Reshaping a nanobody against CD209 antigen-like protein C

A phenylalanine sits on a helix of CD209 antigen-like protein C from sharks (Selachii), offering an aromatic ring beside a pair of leucines. This patch, with its neighbouring strands and loops, is the site for a 118-residue nanobody. All structures and effects described here come from models, and none has been checked by experiment.

The target sequence, which may be one domain of the protein, is: MGLPCPQDGLYYFSSHTASWEEAQRFCKLLNADLVVINSSEEKKYLHVDMKNTCWIGLHDSVEEGKWHWVDGTDYDSTVKFWRSGQPNGNRNENCAAMTSDGEWHDWPCSSRHRLICEKSV

The starting nanobody is: QVQLQESGGGLVQAGGSLRLSCAASGTLFRLYVFGWYRQAPGKERELVAGITSNGKTAYADSVKSRFTISRDNAKNTVYLQMNSLKPEDTAVYYCAALRLTYNSILYWGQGTQVTVSS

The predicted pose of the binder on its target:
């Protein structure tokens, strides 16, 4: 049965934690990726269902300061929801998570957070 | 609907091995991605390993090369072979079944205790 979806996607909100790399590997088992946030509407939808800081599909681990969405969506053309003063250019914090206030913060990729997987339909 | 029952937990010395089993009842076993998770006291539940219906696997970095997840579709059973156990592996281990749909459904087992003594 088809249900209306604001972004034509399927989401899984984990009740478990993982490092960023582990989280993305898990999402890939579901034929999904860590979530890519394309709009303020999508961010608001995700934030309502969140209870903890969650990894999102955004990283600059290839080149510091050059952020990439895991699905290849162009970062420069998408809306950004960084916490004020973020990203701060810390070379050890190469992965992004959305915190409980709905803003993004960069973290060490080895940090353990819950995760949101998204599968496009 | 899927019901999951873990077994095979227990007390083991560091360096030892255990094999956990997760018996699944209900229909459509082969449509689910299965995983093993663990939760130590005072910590959040964490992914240990996952396996797809066609046998693709993923592991937490902390258990990679020491743990092996497998599934037997004929017996509706998922296994976790745990070798080279460390005290840090002490936790309640849970089996879970997940299918990502528009109403993503996650089923949990009741858990089995693994205690690794030094």
């Amino acid at each position: 049965m088809g249900l209306p979806c604001p972004q034509d996607g399927l989401y899984y909100f984990s009740s478990h934690t993982a490092s960023w790399e582990e989280a993305q590997r898990f999402c890939k088992l579901l034929n999904a990726d860590l979530v890519v946030i394309n709009s303020s509407e999508e961010k608001k939808y995700l934030h309502v269902d969140m209870k903890n800081t969650c990894w999102i599909g955004l990283h600059d681990s290839v080149e510091e300061g050059k952020w990439h969405w895991v699905d290849g969506t162009d970062y420069d053309s998408t809306v950004k929801f960084w916490r004020s003063g973020q990203p701060n250019g810390n070379r050890n914090e190469n992965c992004a998570a959305m915190t409980s206030d709905g803003e993004w913060h960069d973290w060490p990729c080895s940090s353990r957070h819950r995760l949101i997987c998204e599968k496009s339909v | 609907q899927v019901q999951l029952q873990e077994s095979g937990g227990g007390l083991v010395q560091a360096g030892g091995s255990l094999r956990l089993s997760c018996a699944a009842s209900g229909t459509l076993f082969r449509l689910y991605v299965f995983g093993w998770y663990r939760q130590a006291p005072g910590k959040e539940r964490e992914l240990v390993a996952g396996i797809t219906s066609n046998g693709k696997t993923a592991y937490a970095d902390s258990v990679k090369s020491r743990f092996t997840i497998s599934r037997d579709n004929a017996k509706n059973t998922v296994y976790l072979q745990m070798n080279s156990l460390k005290p840090e592996d002490t936790a309640v281990y849970y089996c879970a079944a997940l299918r990502l749909t528009y109403n993503s459904i996650l089923y949990w087992g009741q858990g089995t205790q693994v205690t690794v003594s030094s």

Residues are numbered sequentially along each chain, without an antibody numbering scheme. At the outset, the binder's CDR2 lies against the target's helix at Arg25 and Leu29. In CDR3, Leu98 meets the target's Tyr12, Phe26 and Leu30, while Leu100 meets its Leu10, Leu30 and Lys119. The framework contributes too, with Glu44 and Glu46 forming salt bridges to the target's Arg114 and Arg112. Every replacement is made in the binder, and each mutant is compared with the working design, the best one so far.

Relative to the starting design, N103R is predicted to weaken the association. Asn103 in CDR3 has no steady partner, and the arginine only brushes the target's Met1. Although the binder's Leu100 gains contact with the target's Tyr12, the new charge finds no salt bridge. The contacts do not explain the decline, and Asn103 stays.

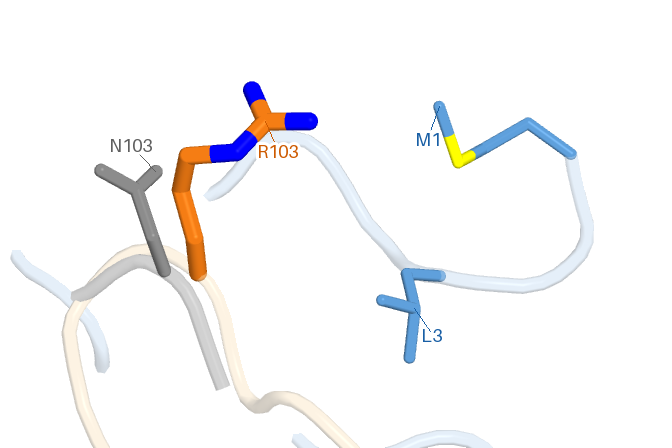
N103R near the target's Met1 and Leu3, with the old side chain in gray, the new one in orange and target residues in blue. In every panel, a dashed line is a polar contact in that particular model; the text follows the consensus of the predictions, so the two can differ.

The mutant carrying A58Y and L100M is probably a far worse binder, according to the model. Ala58 in CDR2 rests on the target's Arg25 and Leu29, while Leu100 serves the other side of the site. With both changed, no reliable complex emerges. Tyrosine may crowd the helix, or flexible methionine may fit less snugly than leucine, but the two cannot be separated. Both are dropped.

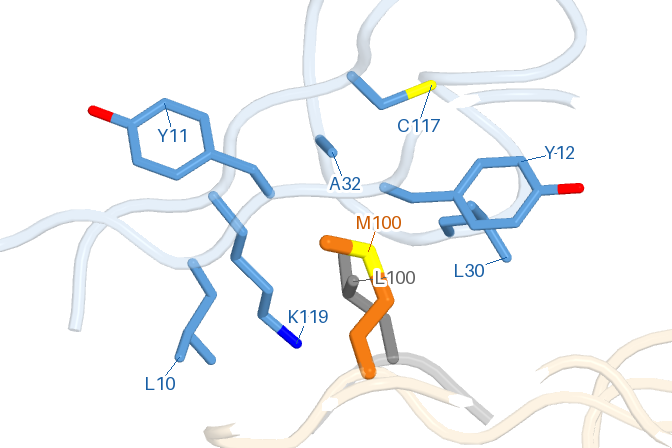
L100M among the target's Leu10, Tyr12, Leu30, Ala32 and Lys119.

In silico, T57D with S104V should raise affinity greatly. Position 57 in CDR2 only grazes the target's Leu29, before and after. In CDR3, Ser104 hardly reaches the target's Tyr11, whereas valine settles against Tyr12. The binder's Val33 also gains contact with Leu29, and Leu100 forms a backbone hydrogen bond to Lys119. A small hydrophobic group against an aromatic ring is a plausible source of the gain, though the aspartate may contribute. Both replacements enter the working design.

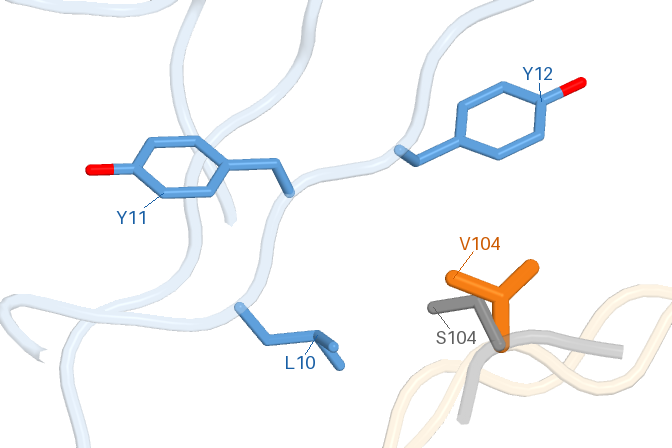
S104V beside the target's Leu10, Tyr11 and Tyr12.

Under L98F and V104P, predicted affinity moves sharply downward. Leu98 and Val104 both lean on the target's Tyr12, and the mutant has no dependable placement. Phenylalanine needs more room than leucine, while proline restricts the backbone and removes a hydrogen-bond donor. Either could disturb CDR3, and neither is kept.

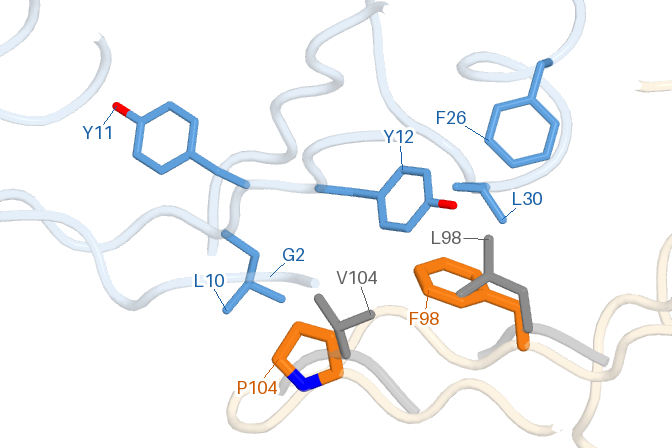
L98F and V104P with the target's Leu10, Tyr12, Phe26 and Leu30.

As I read the prediction, the combination of G50T, T52P and L98V is a large loss for binding. In CDR2, Gly50 skims the target's Leu29 and Thr52 presses against it. The replacements add bulk at one position, constrain the other and shorten the side chain facing the target's Tyr12, Phe26 and Leu30. The model cannot settle on a complex, so the cause stays open and the working design stands.

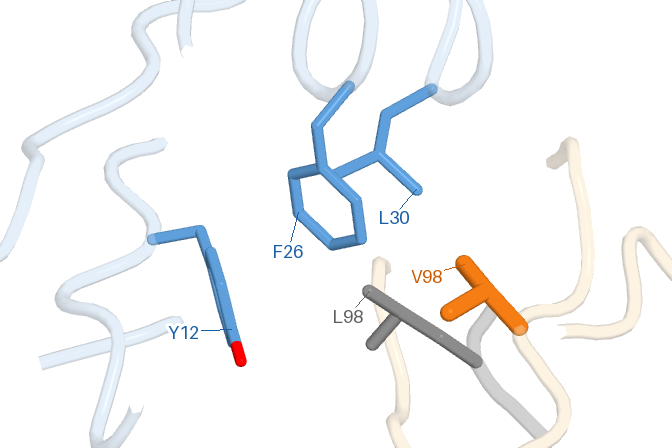
L98V facing the target's Tyr12, Phe26 and Leu30.

Relative to the working design, V104F is predicted to weaken the association severely. Valine fits against the target's Tyr12, but with phenylalanine there is no convincing bound arrangement. Because this is a single replacement, the loss belongs to position 104. The likely reading is that the space suits a compact side chain and cannot take a ring. Valine remains.

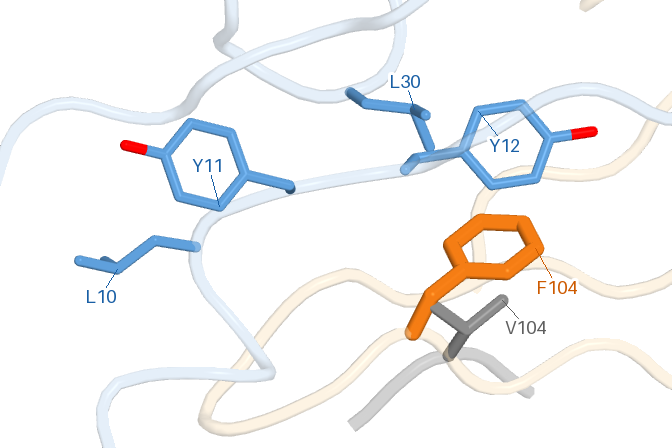
V104F near the target's Leu10, Tyr11, Tyr12 and Leu30.

The model rates the mutant with T52N, T101S and V104G as probably a much poorer binder. Asn52 keeps the contact with the target's Leu29 and adds a hydrogen bond to its backbone, while position 101 stays at the fringe of Leu10. Glycine at 104 gives up the close fit against the target's Tyr12, and the binder's Leu100 loses its backbone bond to Lys119. A looser CDR3 is a reasonable suspect, though unproven. The set is discarded.

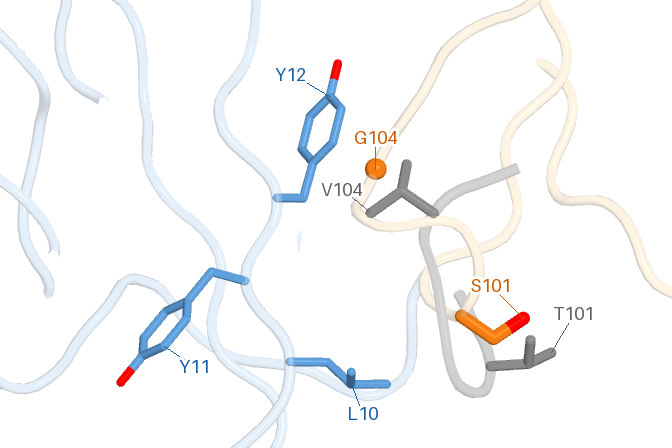
V104G and T101S alongside the target's Leu10, Tyr11 and Tyr12.

In silico, A58F, Y102S and L106I together should lower affinity considerably. Ala58 now rests only on the target's Leu29, and phenylalanine spreads across Glu22, Arg25 and Phe26 as well. The binder's Ile106 closes on Tyr12 and its Leu47 gains His16, while position 102 remains marginal. However, the binder's Leu98 loses the target's Tyr12 and Leu30, and Lys56 loses Leu29. The ring may shift the binder, buying local contact at the expense of central packing. None of these replacements is retained.

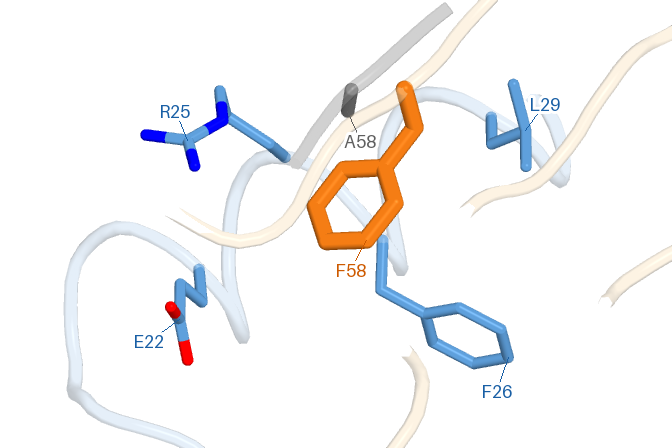
A58F against the target's Glu22, Arg25, Phe26 and Leu29.

Under T101F, predicted affinity hardly moves. Thr101 in CDR3 only grazes the target's Leu10, and phenylalanine does the same while also brushing Val121. A hydrophobic side chain helps mainly when it becomes buried, and this one appears to stay at the edge. Threonine is kept.

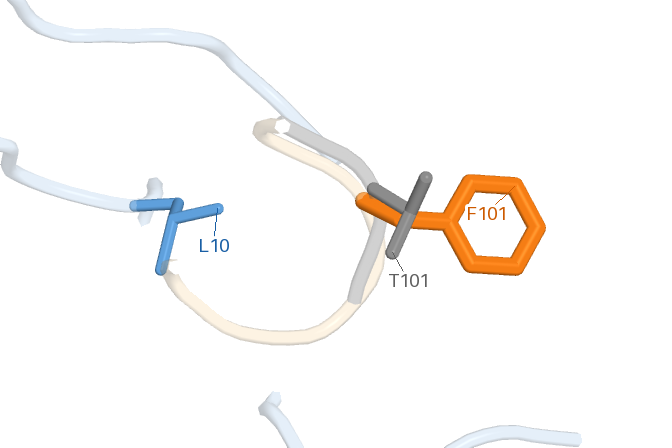
T101F next to the target's Leu10.

I take G50L with K56S to be a major predicted loss for binding. Both positions face the target's Leu29, Gly50 lightly and Lys56 more closely, and the mutant yields no trustworthy complex. Both mutants that enlarge Gly50 behave this way, which hints at limited room, but each carries other changes. Shortening Lys56 could also matter. The working design is unchanged.

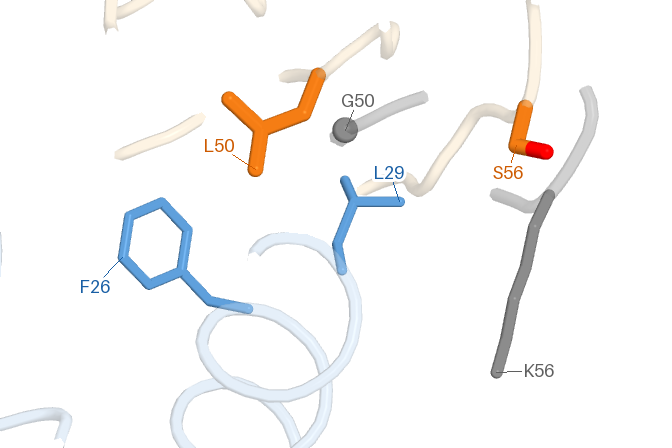
G50L and K56S near the target's Phe26 and Leu29.

Relative to the working design, Y102F with L106F is expected to weaken the association markedly. Tyr102 makes only glancing contact with the target's Leu10, whereas Phe102 forms a backbone-to-backbone hydrogen bond with Gly9. Position 106 still only skims the target's Tyr12, now brushing Ser15 too. These contacts do not account for so large a drop, and the pair is set aside.

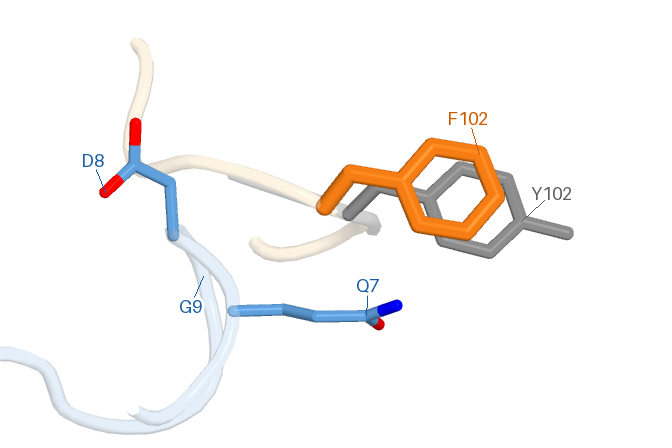
Y102F beside the target's Gln7, Asp8 and Gly9.

By prediction, the T52F and L98Y mutant is probably a far weaker binder. It puts rings where threonine meets the target's Leu29 and where leucine sits among Tyr12, Phe26 and Leu30. No reliable placement results. Crowding at position 98 would also fit the earlier phenylalanine mutant, although neither ring is tested alone. Both replacements are rejected.

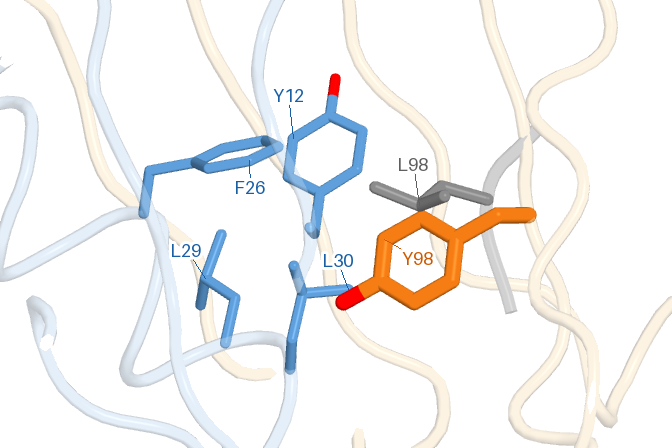
L98Y, laid onto the working design's pose, with the target's Tyr12, Phe26, Leu29 and Leu30.

In silico, A58V with V104T should leave affinity about the same. Val58 adds the target's Arg25 to the existing contact with Leu29, while the binder's Lys56 lets go of Leu29. Threonine, similar in shape to valine but more polar, still lies against the target's Tyr12. The replacements may each be neutral or may offset one another. Neither is adopted from this mutant.

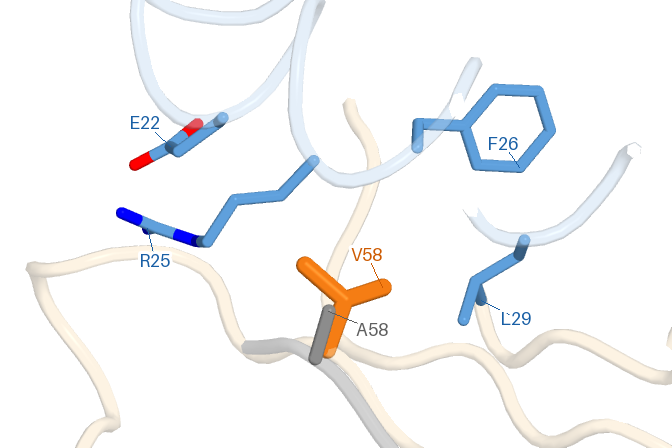
A58V with the target's Glu22, Arg25, Phe26 and Leu29.

Under T52N, Y59R and L98I, predicted affinity moves upward. Asn52 rests on the target's Leu29 as threonine does, and Arg59 preserves the backbone hydrogen bond to Arg25. Ile98 keeps the target's Tyr12 and Leu30 but gives up Phe26. The contacts offer no clear reason for the gain, and no replacement can claim it alone. T52N also appears in an earlier, much poorer mutant, a reminder that a group's outcome says little about each member. All three join the working design.

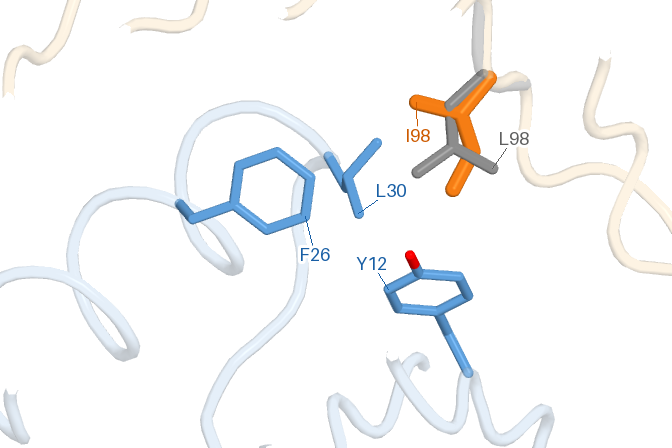
L98I among the target's Tyr12, Phe26 and Leu30.

My reading of the model is that D57Y, L100Y and L106D amount to a loss for binding. Tyr100 keeps the leucine's partners, adds the target's Tyr12 and Ala32, and hydrogen-bonds to the backbone of Leu10 and Lys119. Positions 57 and 106 remain peripheral, while the binder's Arg45 loses its packing on the target's His16 and Lys56 loses Leu29. Those losses, or an unpaired charge near the target's Tyr12, may outweigh the richer contacts at position 100. The mutant is not carried forward.

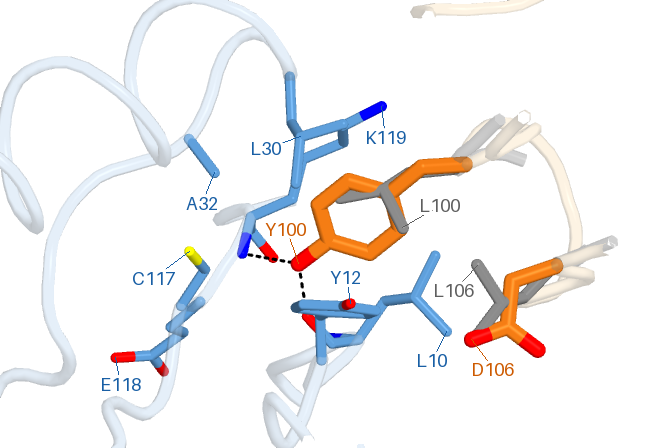
L100Y and L106D with the target's Leu10, Tyr12, Leu30, Ala32 and Lys119.

Relative to the working design, A58V is predicted to strengthen the association. Alanine reaches only the target's Leu29, whereas valine also meets Glu22, Arg25 and Phe26. The gain comes even though the binder's Arg45 loses its packing on His16, Lys56 loses Leu29 and Arg59 loses its backbone bond to Arg25. Valine seems to fill space along the helix without the bulk of a ring. Its earlier neutral showing involves V104T and a different background, either of which could explain the difference. A58V is kept.

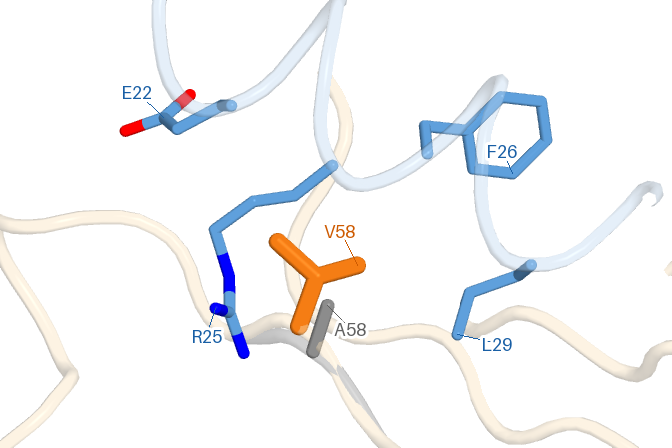
A58V along the target's helix at Glu22, Arg25, Phe26 and Leu29.

The best design overall carries T52N, T57D, A58V, Y59R, L98I and S104V. It is predicted to bind far better than the start, with a confidently modelled interface.

Its sequence is: QVQLQESGGGLVQAGGSLRLSCAASGTLFRLYVFGWYRQAPGKERELVAGINSNGKDVRADSVKSRFTISRDNAKNTVYLQMNSLKPEDTAVYYCAAIRLTYNVILYWGQGTQVTVSS

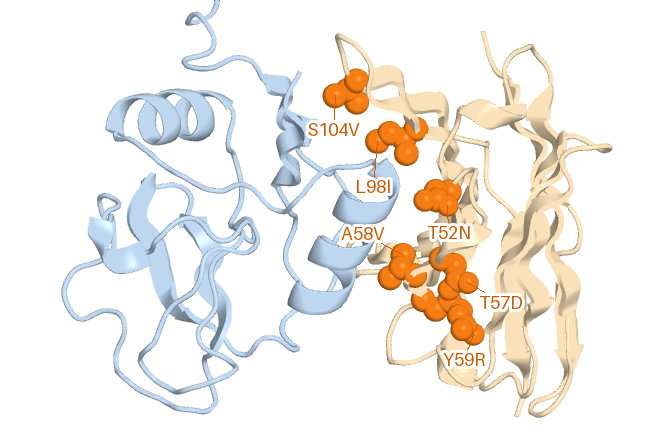
The final complex, with the target in pale blue, the binder in pale orange and the side chains that differ from the start as orange spheres.

For this target, the predictions favor compact, branched hydrophobic side chains. On the helix, that means the binder's Val58 against the target's Glu22, Arg25, Phe26 and Leu29, supported by Val33 on Leu29 and Leu30 and a modest side chain such as Asn52 on Leu29. In CDR3, it means isoleucine or leucine at 98 against the target's Tyr12 and Leu30, Leu100 against Leu10, Leu30 and Lys119, and Val104 against Leu10 and Tyr12, where threonine also seems tolerated.

Around this core, the favored design keeps its framework contacts. The binder's Glu44 and Glu46 pair with the target's Arg114 and Arg112, Arg45 and Leu47 form backbone bonds with Thr17, and Tyr37 and Leu47 cover His16 and Phe26, respectively. Backbone hydrogen bonds from Asp57 to the target's Arg25 and from Leu100 to Lys119 add further support.

The predictions argue most directly against a ring at binder position 104 and an arginine at 103. Rings at 52, 58, 98 or 100, prolines at 52 or 104, glycine at 104, valine at 98 and larger residues at 50 also call for caution, though that evidence comes only from combined replacements. The models favor a close fit that preserves the central packing over extra contacts for their own sake.